Engineer: The target is adenosylcobinamide kinase from Halanaerobiales.

Target sequence: MGDSTKQSVLVLGGARSGKSSFAEDMAYNWGQEDVTYIATAEAGDEEMKERIQKHQESRPSTWKTVEETKDVASRIINLAQETEVILLDCLTVLVSNLLLQGEDFGTEDYEFVNGEEKAEAALTEIERLANNLKQASANIIIVSNEVGQGLVPPYPLSRVYRDTVGRANQIIAQVVDEVYITYAGLPVEIKELGRANKAKFRGQIDGG

Starting binder: SSPILLAIFRGATLDEPQTPDEIVAMVREIAGDFDSIADLEPIDPADPHRRLVRVDGVLRYELTISEDGRHVDMRPLPPQ

In silico complex, binder last:
């Protein structure tokens, strides 16, 4: 067991930004062999098999892999008592799983409806995760995507999805100890820098 | 990656007409949000409105685009 002080980290980045490699390096530095990887991908058995194989081929073979697509908040509390580090890959997929809960894509005239209510329900679960992060007894690393910026997508689910992920990132960022953004393989811790910048511009009331 | 692409493009009615190329670009962009690469090739080169969708090299879906560009339908392919 390493340092008795637990820490939590959010790692953000776009496609091919180096966010996964950085998060894996951090997990290994903190937990060595004692890392539990939580896979959140929701797909058929075939897709889950491929994801598991990629993890085993690209990560230490001694890391445990746990499949949890929706109730990560509860799973984290239980797993934290059994492992030094939890690596959650990823928040983006967790949010999409929660948004798509109960959908039946086999219906001939399928249409995604009630997006605001589904977003609120998803974000309620993310708030529960955020609260449990404060109480967890392990080091926790959460990977997520910095999604969509620019033109508004031409139909509602695209907007709901991107808005919900962005909001989820903010909820988690508020409760974790550090937030990194990766660009071109270069991680930058932005939470402490952001707090320092806000302190520069905070007005002073005392004469002192 | 996999479920959100299906959900976004399964039986979708678009706010405005889109060309097949614009819809392909949207699929690729959303896949990128999940660190995936989507490749969408026409089933018949003469018909850009029906495409096979590969995600990270794996054939996953068929995409159908209406002639007026207002409706798209991404469907899972049957098991091999």
């Amino acid at each position: 067991m390493g340092d008795s002080t637990k820490q939590s980290v959010l790692v953000l980045g776009g496609a091919r930004s180096g966010k996964s490699s950085f998060a894996e390096d951090m997990a290994y530095n903190w937990g060595q062999e004692d890392v539990t990887y939580i896979a959140t991908a929701e797909a058929g058995d075939e897709e889950m098999k491929e994801r598991i194989q990629k993890h085993q081929e690209s990560r230490p073979s001694t890391w445990k892999t746990v499949e949890e697509t929706k109730d990560v908040a509860s799973r984290i509390i239980n797993l934290a008592q059994e492992t030094e580090v939890i690596l959650l890959d990823c928040l983006t997929v967790l949010v999409s799983n929660l948004l798509l809960q109960g959908e039946d894509f086999g219906t001939e005239d399928y249409e995604f409806v009630n997006g605001e209510e589904k977003a609120e329900a998803a974000l309620t679960e993310i708030e529960r995760l955020a609260n449990n992060l404060k109480q967890a007894s392990a080091n926790i690393i959460i990977v997520s995507n910095e999604v969509g910026q620019g033109l508004v997508p031409p139909y509602p689910l695209s907007r709901v999805y991107r808005d919900t992920v962005g909001r989820a990132n903010q909820i988690i960022a508020q409760v974790v100890d550090e937030v990194y953004i990766t660009y071109a393989g270069l991680p930058v811790e932005i939470k402490e820098l952001g707090r320092a910048n806000k302190a520069k511009f905070r007005g002073q009331i005392d004469g002192g | 990656s996999s479920p959100i692409l299906l959900a976004i493009f399964r039986g979708a009615t678009l706010d405005e007409p889109q060309t097949p190329d614009e819809i392909v670009a949207m699929v690729r962009e959303i896949a990128g949000d999940f660190d995936s690469i989507a490749d969408l090739e026409p089933i018949d080169p003469a018909d850009p409105h029906r495409r096979l969708v590969r995600v990270d090299g794996v054939l996953r879906y068929e995409l159908t685009i209406s002639e007026d560009g207002r409706h798209v339908d991404m469907r899972p392919l049957p098991p091999q």

Analyst: Every structure and binding outcome discussed here is computed, not measured.

Engineer: What does E29Q do in the binder's second helix?

Analyst: Predicted binding is about unchanged, so the starting design stays. Glu29 forms a salt bridge with target Arg162, whereas glutamine rests against target Gly150 and hydrogen-bonds to the Leu151 backbone. The new contacts may offset the lost charge pair.

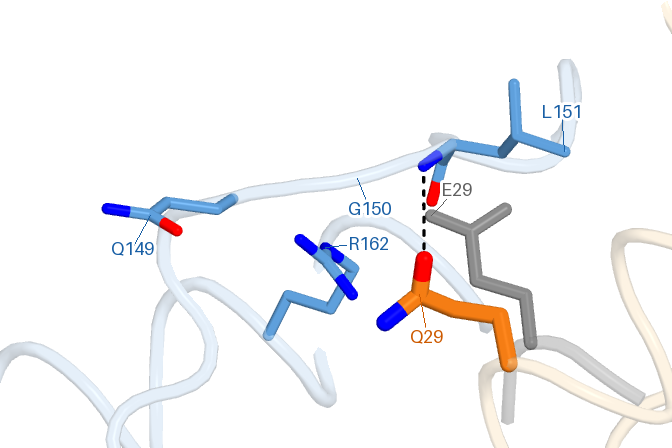
E29Q near target Gly150, Leu151 and Arg162, with the old side chain gray, the new one orange and target residues blue. The close-ups each come from a single predicted structure, whose polar contacts are dashed; the text follows the consensus of the predictions, so the two can differ.

Engineer: And I4W, in the first helix?

Analyst: Predicted affinity falls. Ile4 lies against target Leu100 and Tyr161. Tryptophan keeps Leu100 but trades Tyr161 for the polar Ser96 and Asn97, probably poorer partners for a large hydrophobic ring.

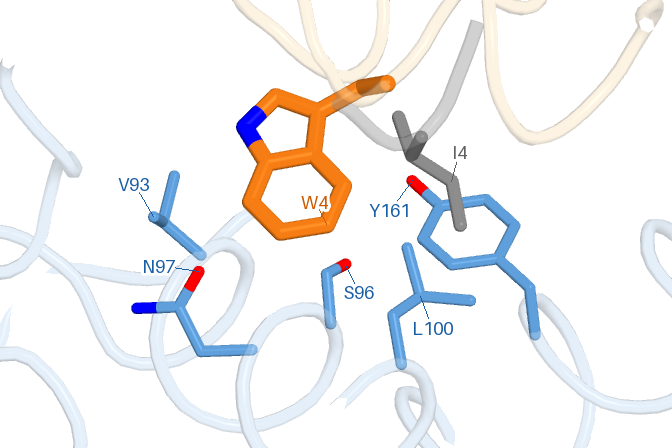
I4W with target Ser96, Asn97, Leu100 and Tyr161.

Engineer: How about F9A+R10K, where that helix runs into a loop?

Analyst: The pair is disfavored by the calculation. Alanine hardly reaches target Tyr155, which Phe9 leans on. Lysine keeps the contact with target Tyr110 but loses arginine's hydrogen bond to the Thr107 backbone. Either replacement could be responsible.

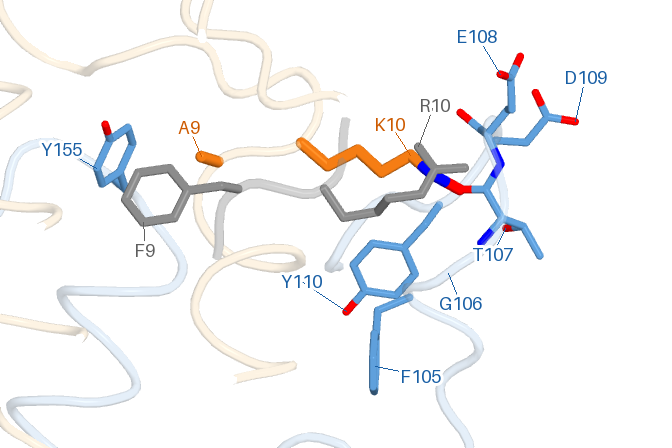
F9A+R10K with target Thr107, Tyr110 and Tyr155.

Engineer: What happens with D33A, in the second helix?

Analyst: It comes out far behind in the prediction. Asp33 sits against target Val147, hydrogen-bonds to Tyr161 and pairs with Arg162, while its backbone bonds to Asn145. With alanine, the binder cannot be placed reliably, which suggests this site needs more than a methyl group.

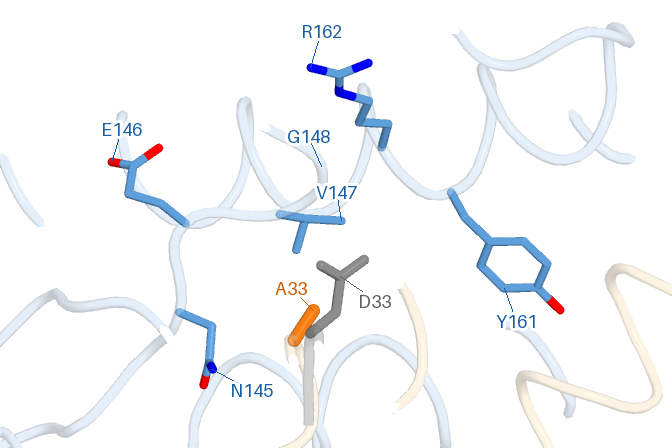
D33A with target Asn145, Val147, Tyr161 and Arg162.

Engineer: And R75I, on the fourth strand?

Analyst: Predicted affinity holds about level. Arg75 only grazes target Glu108, and isoleucine finds no lasting partner, so the position appears peripheral.

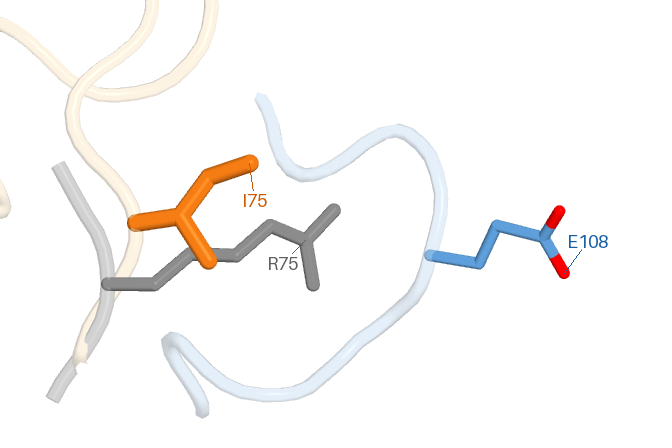
R75I near target Glu108.

Engineer: What about S2E+R10T, at either end of the first helix?

Analyst: The calculation finds little difference, and the starting binder remains the best design so far. Glu2 adds a salt bridge to target Arg51 where serine has no stable contact. Thr10 bonds to the backbone of target Phe105, giving up Thr107 and Tyr110. These changes may cancel, or each may matter little.

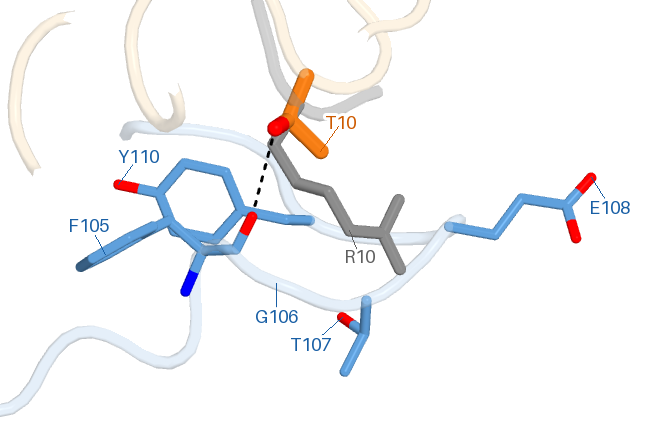
R10T with target Phe105, Thr107 and Tyr110.

Engineer: How does I8T+M26H fare, changing both the first and second helices?

Analyst: Predicted binding is improved, and this becomes the best design so far. Met26 touches only target Pro154, while histidine lies along Pro153, Pro154 and Tyr155 and hydrogen-bonds to that tyrosine. Thr8 keeps target Tyr155 but lets go of Leu157, and binder Asp15 loses its hold on target Pro154 and Arg159. A polar ring plausibly suits this proline and tyrosine loop, though neither replacement can be credited alone.

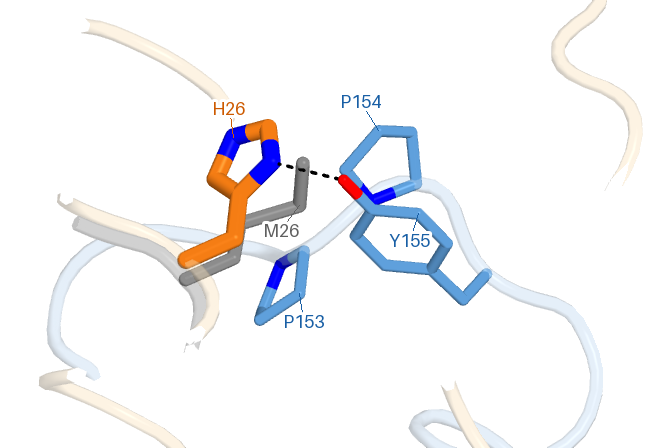
M26H with target Pro153, Pro154 and Tyr155.

Engineer: With that pair carried forward, what does R10V do?

Analyst: Predicted binding hardly moves. In this design, Arg10 bonds to the backbones of target Phe105 and Thr107 and rests on Tyr110. Valine merely brushes them, so those loop hydrogen bonds seem dispensable.

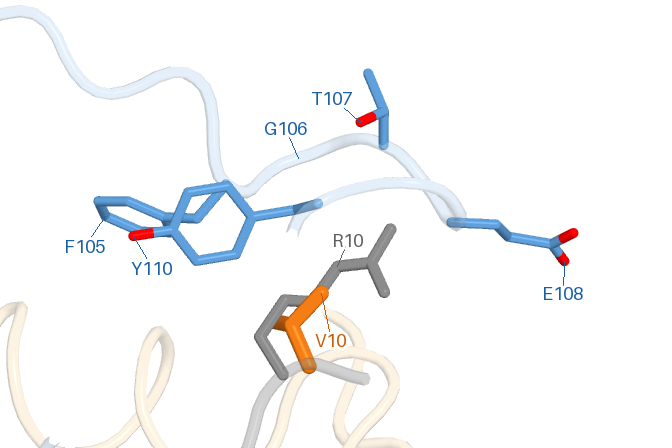
R10V with target Phe105, Thr107 and Tyr110.

Engineer: And D33T, back in the second helix?

Analyst: It comes out about even in the prediction, so aspartate stays. Threonine loses the salt bridge to target Arg162 but keeps Asn145, Val147 and Tyr161, and hydrogen-bonds to the tyrosine. Set beside alanine, this suggests that filling the site with a small polar group matters more than charge.

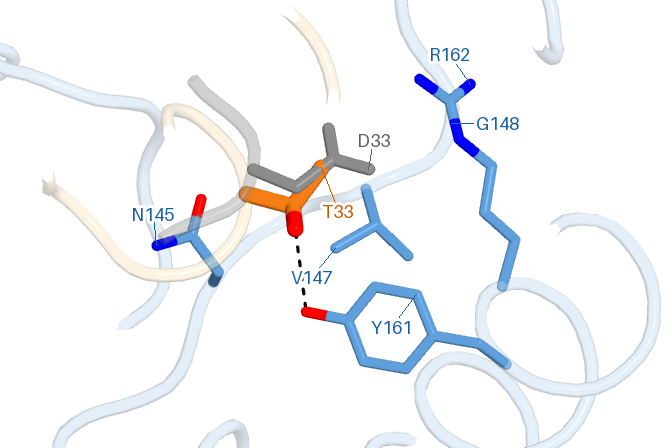
D33T with target Asn145, Val147, Tyr161 and Arg162.

Engineer: What about shortening the nearby acid with E29D?

Analyst: Predicted affinity is essentially the same, and Glu29 is kept. Aspartate still pairs with target Arg162 but no longer touches Pro153, apparently at little cost.

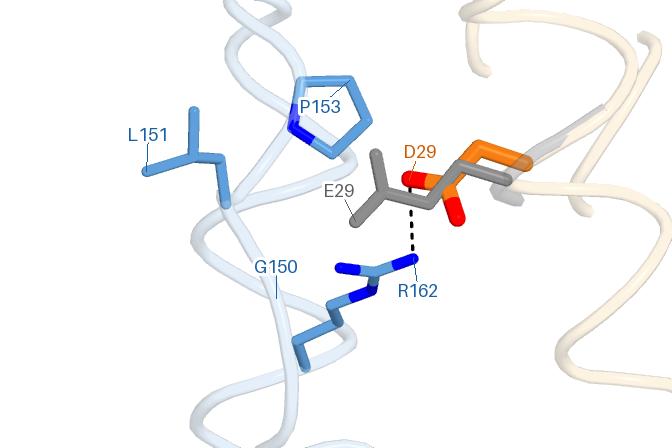
E29D with target Pro153 and Arg162.

Engineer: How does T8M+F9L do, in the first helix?

Analyst: The calculation has no clear preference, so neither is adopted. Position 8 moves from target Tyr155 to Leu157 and Ser158, while leucine preserves phenylalanine's contact with Tyr155. In this pairing at least, position 9 need not be aromatic.

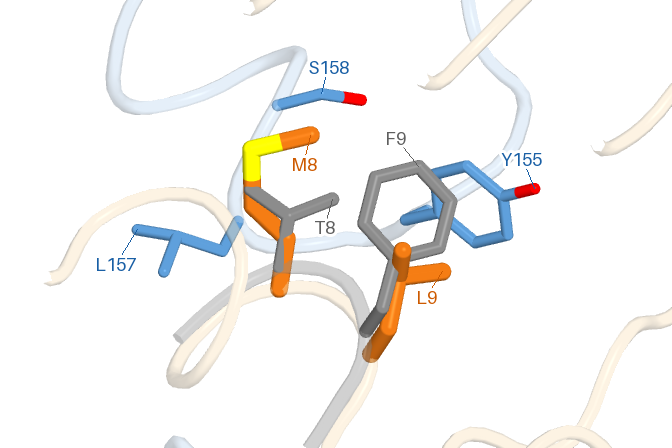
T8M+F9L with target Tyr155, Leu157 and Ser158.

Engineer: And a larger ring there, F9W?

Analyst: Predicted binding is reduced. Tryptophan keeps target Tyr155, bonds to it through its own backbone and also reaches Pro154. However, binder His26 loses its hydrogen bond to Tyr155, and binder Pro3 and Ile4 lose target Leu100 and Leu157, respectively. The added bulk may unsettle the surrounding fit.

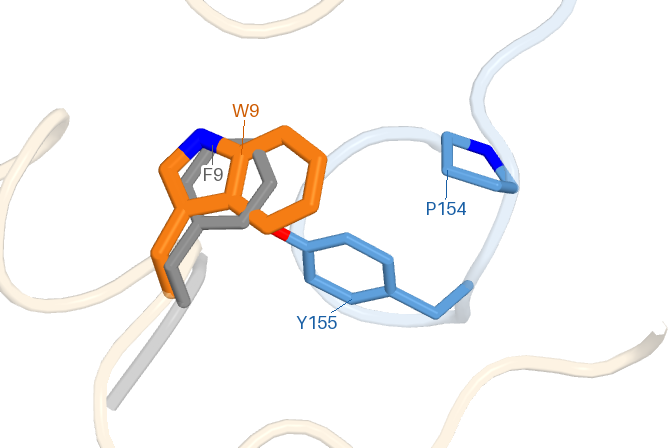
F9W with target Pro154 and Tyr155.

Engineer: What does P3R do, near the start of the first helix?

Analyst: Predicted affinity rises, making this the best design so far. Proline simply touches target Leu100. Arginine keeps that contact, hydrogen-bonds to the Leu100 backbone and extends to Phe105, so its reach may be what helps. Elsewhere, binder Ile30 gains contact with target Tyr161, and binder Asp33 regains its hydrogen bond to that residue.

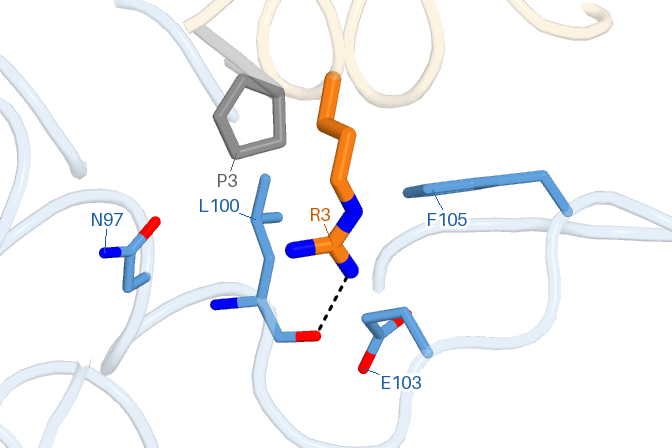
P3R with target Leu100 and Phe105.

Engineer: Keeping Arg3, what about I4M next door?

Analyst: That design comes out behind in the prediction. Methionine retains isoleucine's contacts with target Leu157 and Tyr161 and adds Ser96 and Leu100, but Tyr161 loses its contact with binder Ile30 and its hydrogen bond to binder Asp33. Compact, branched isoleucine may seat the helices better than either methionine or tryptophan.

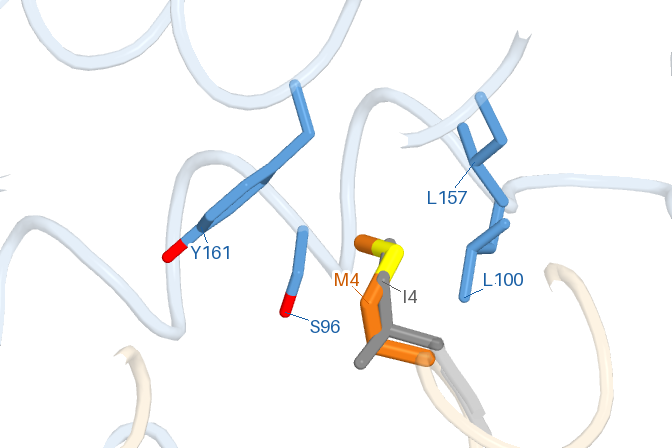
I4M with target Ser96, Leu100, Leu157 and Tyr161.

Engineer: And R3F+R75E, in the first helix and fourth strand?

Analyst: Predicted binding is about unchanged, so both arginines stay. Phe3 gives up target Leu100 but keeps Phe105 and meets Glu42, while position 75 has no lasting contact either way. A large side chain reaching Phe105 may be enough at position 3, though the paired replacement leaves that uncertain.

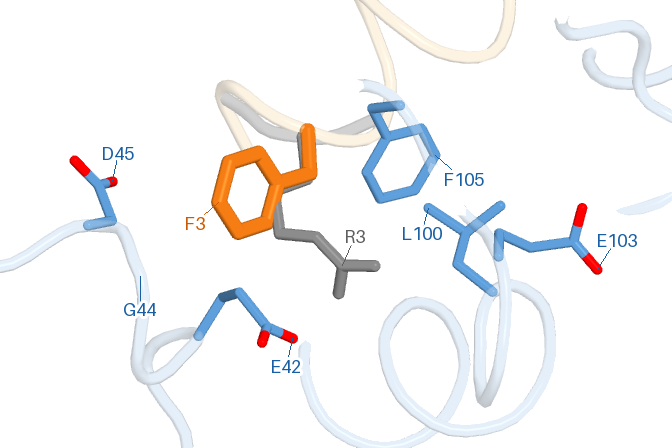
R3F with target Glu42, Leu100 and Phe105.

Engineer: What happens with D56S, in a binder loop?

Analyst: It is disfavored by the calculation. Asp56 forms a salt bridge with target Arg51, whereas serine only skims Glu47 and Glu50. The lost charge pair may contribute, but the previous design loses it without penalty. Here binder Ile30 and Asp33 also loosen their hold on target Tyr161, which could matter too.

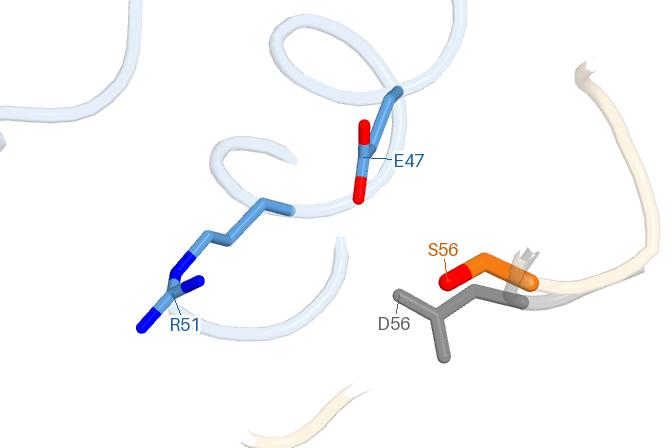
D56S with target Glu47 and Arg51.

Engineer: How about H26T+D35V, in the second helix and the loop after it?

Analyst: Predicted affinity falls sharply. Thr26 still touches target Pro153 and Tyr155 but loses Pro154 and the hydrogen bond to the tyrosine. Asp35 pairs with target Lys19 and bonds to Asn145, while valine instead rests on Ala15 and bonds through its backbone to Arg51. Losing polar partners at both sites probably explains the drop, but their shares cannot be separated.

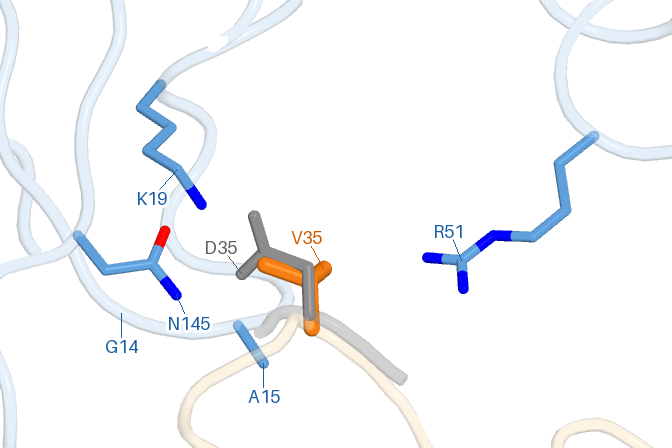
D35V with target Ala15, Lys19, Arg51 and Asn145.

Engineer: And F9E+V27F, in the first and second helices?

Analyst: Predicted binding is greatly reduced, and no dependable arrangement of the complex emerges. Glutamate puts a charge where Phe9 meets the ring of target Tyr155. Val27 has no stable target contact, so phenylalanine there might disturb the binder's own packing. Without reliable new contacts, both explanations are conjecture.

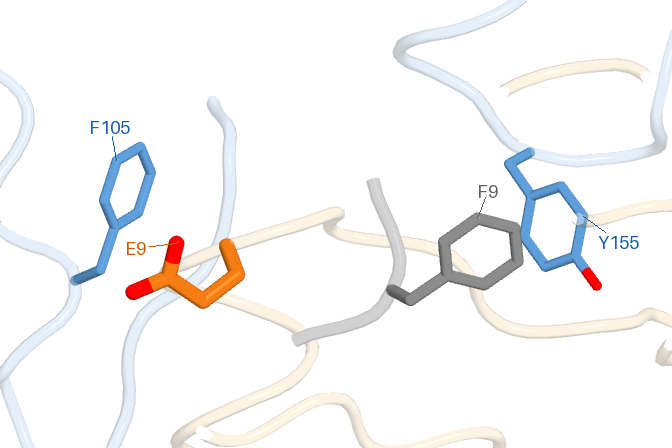
F9E laid onto the earlier design's pose, with target Phe105 and Tyr155.

Engineer: Which design is best overall?

Analyst: The one carrying P3R+I8T+M26H, which comes out far ahead of the start in the prediction and has a confidently modelled interface.

Final sequence: SSRILLATFRGATLDEPQTPDEIVAHVREIAGDFDSIADLEPIDPADPHRRLVRVDGVLRYELTISEDGRHVDMRPLPPQ

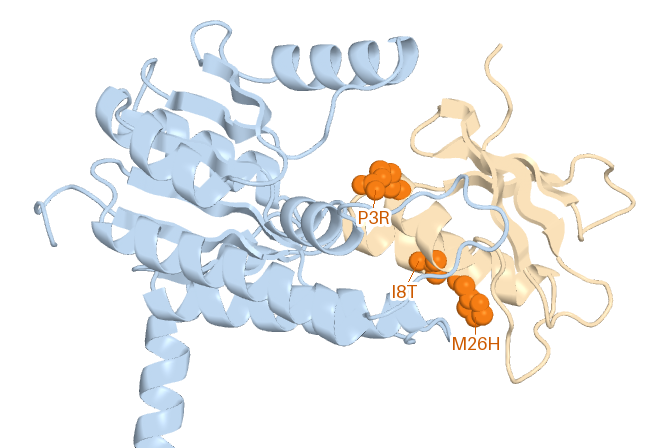
The whole final complex, with the target pale blue, the binder pale orange and side chains that differ from the start as orange spheres.

Engineer: So what does this target want from a binder?

Analyst: The predictions favor a first helix that covers target Leu100, Phe105, Tyr155 and Leu157. That means a long or large side chain at binder position 3, isoleucine at 4, and a moderately sized hydrophobic residue at 9, such as phenylalanine or perhaps leucine. Binder Thr8 and His26 are favored together against the target loop from Pro153 to Tyr155.

Around the second helix, binder Ile30 and Phe34 lie against target Tyr161, and position 33 does best with a small hydrogen-bonding residue, aspartate or threonine. The predictions also favor keeping binder Asp56 opposite target Arg51 and, on evidence from a paired replacement, binder Asp35 opposite target Lys19. Binder positions 10, 29 and 75 appear more tolerant.

The replacements to avoid on their own are I4W, I4M, F9W, D56S and especially D33A. Among pairs, F9A+R10K is disfavored, and H26T+D35V and F9E+V27F strongly so. Extra contacts from one side chain do not ensure better predicted binding, particularly when other residues lose their hold on target Tyr155 or Tyr161.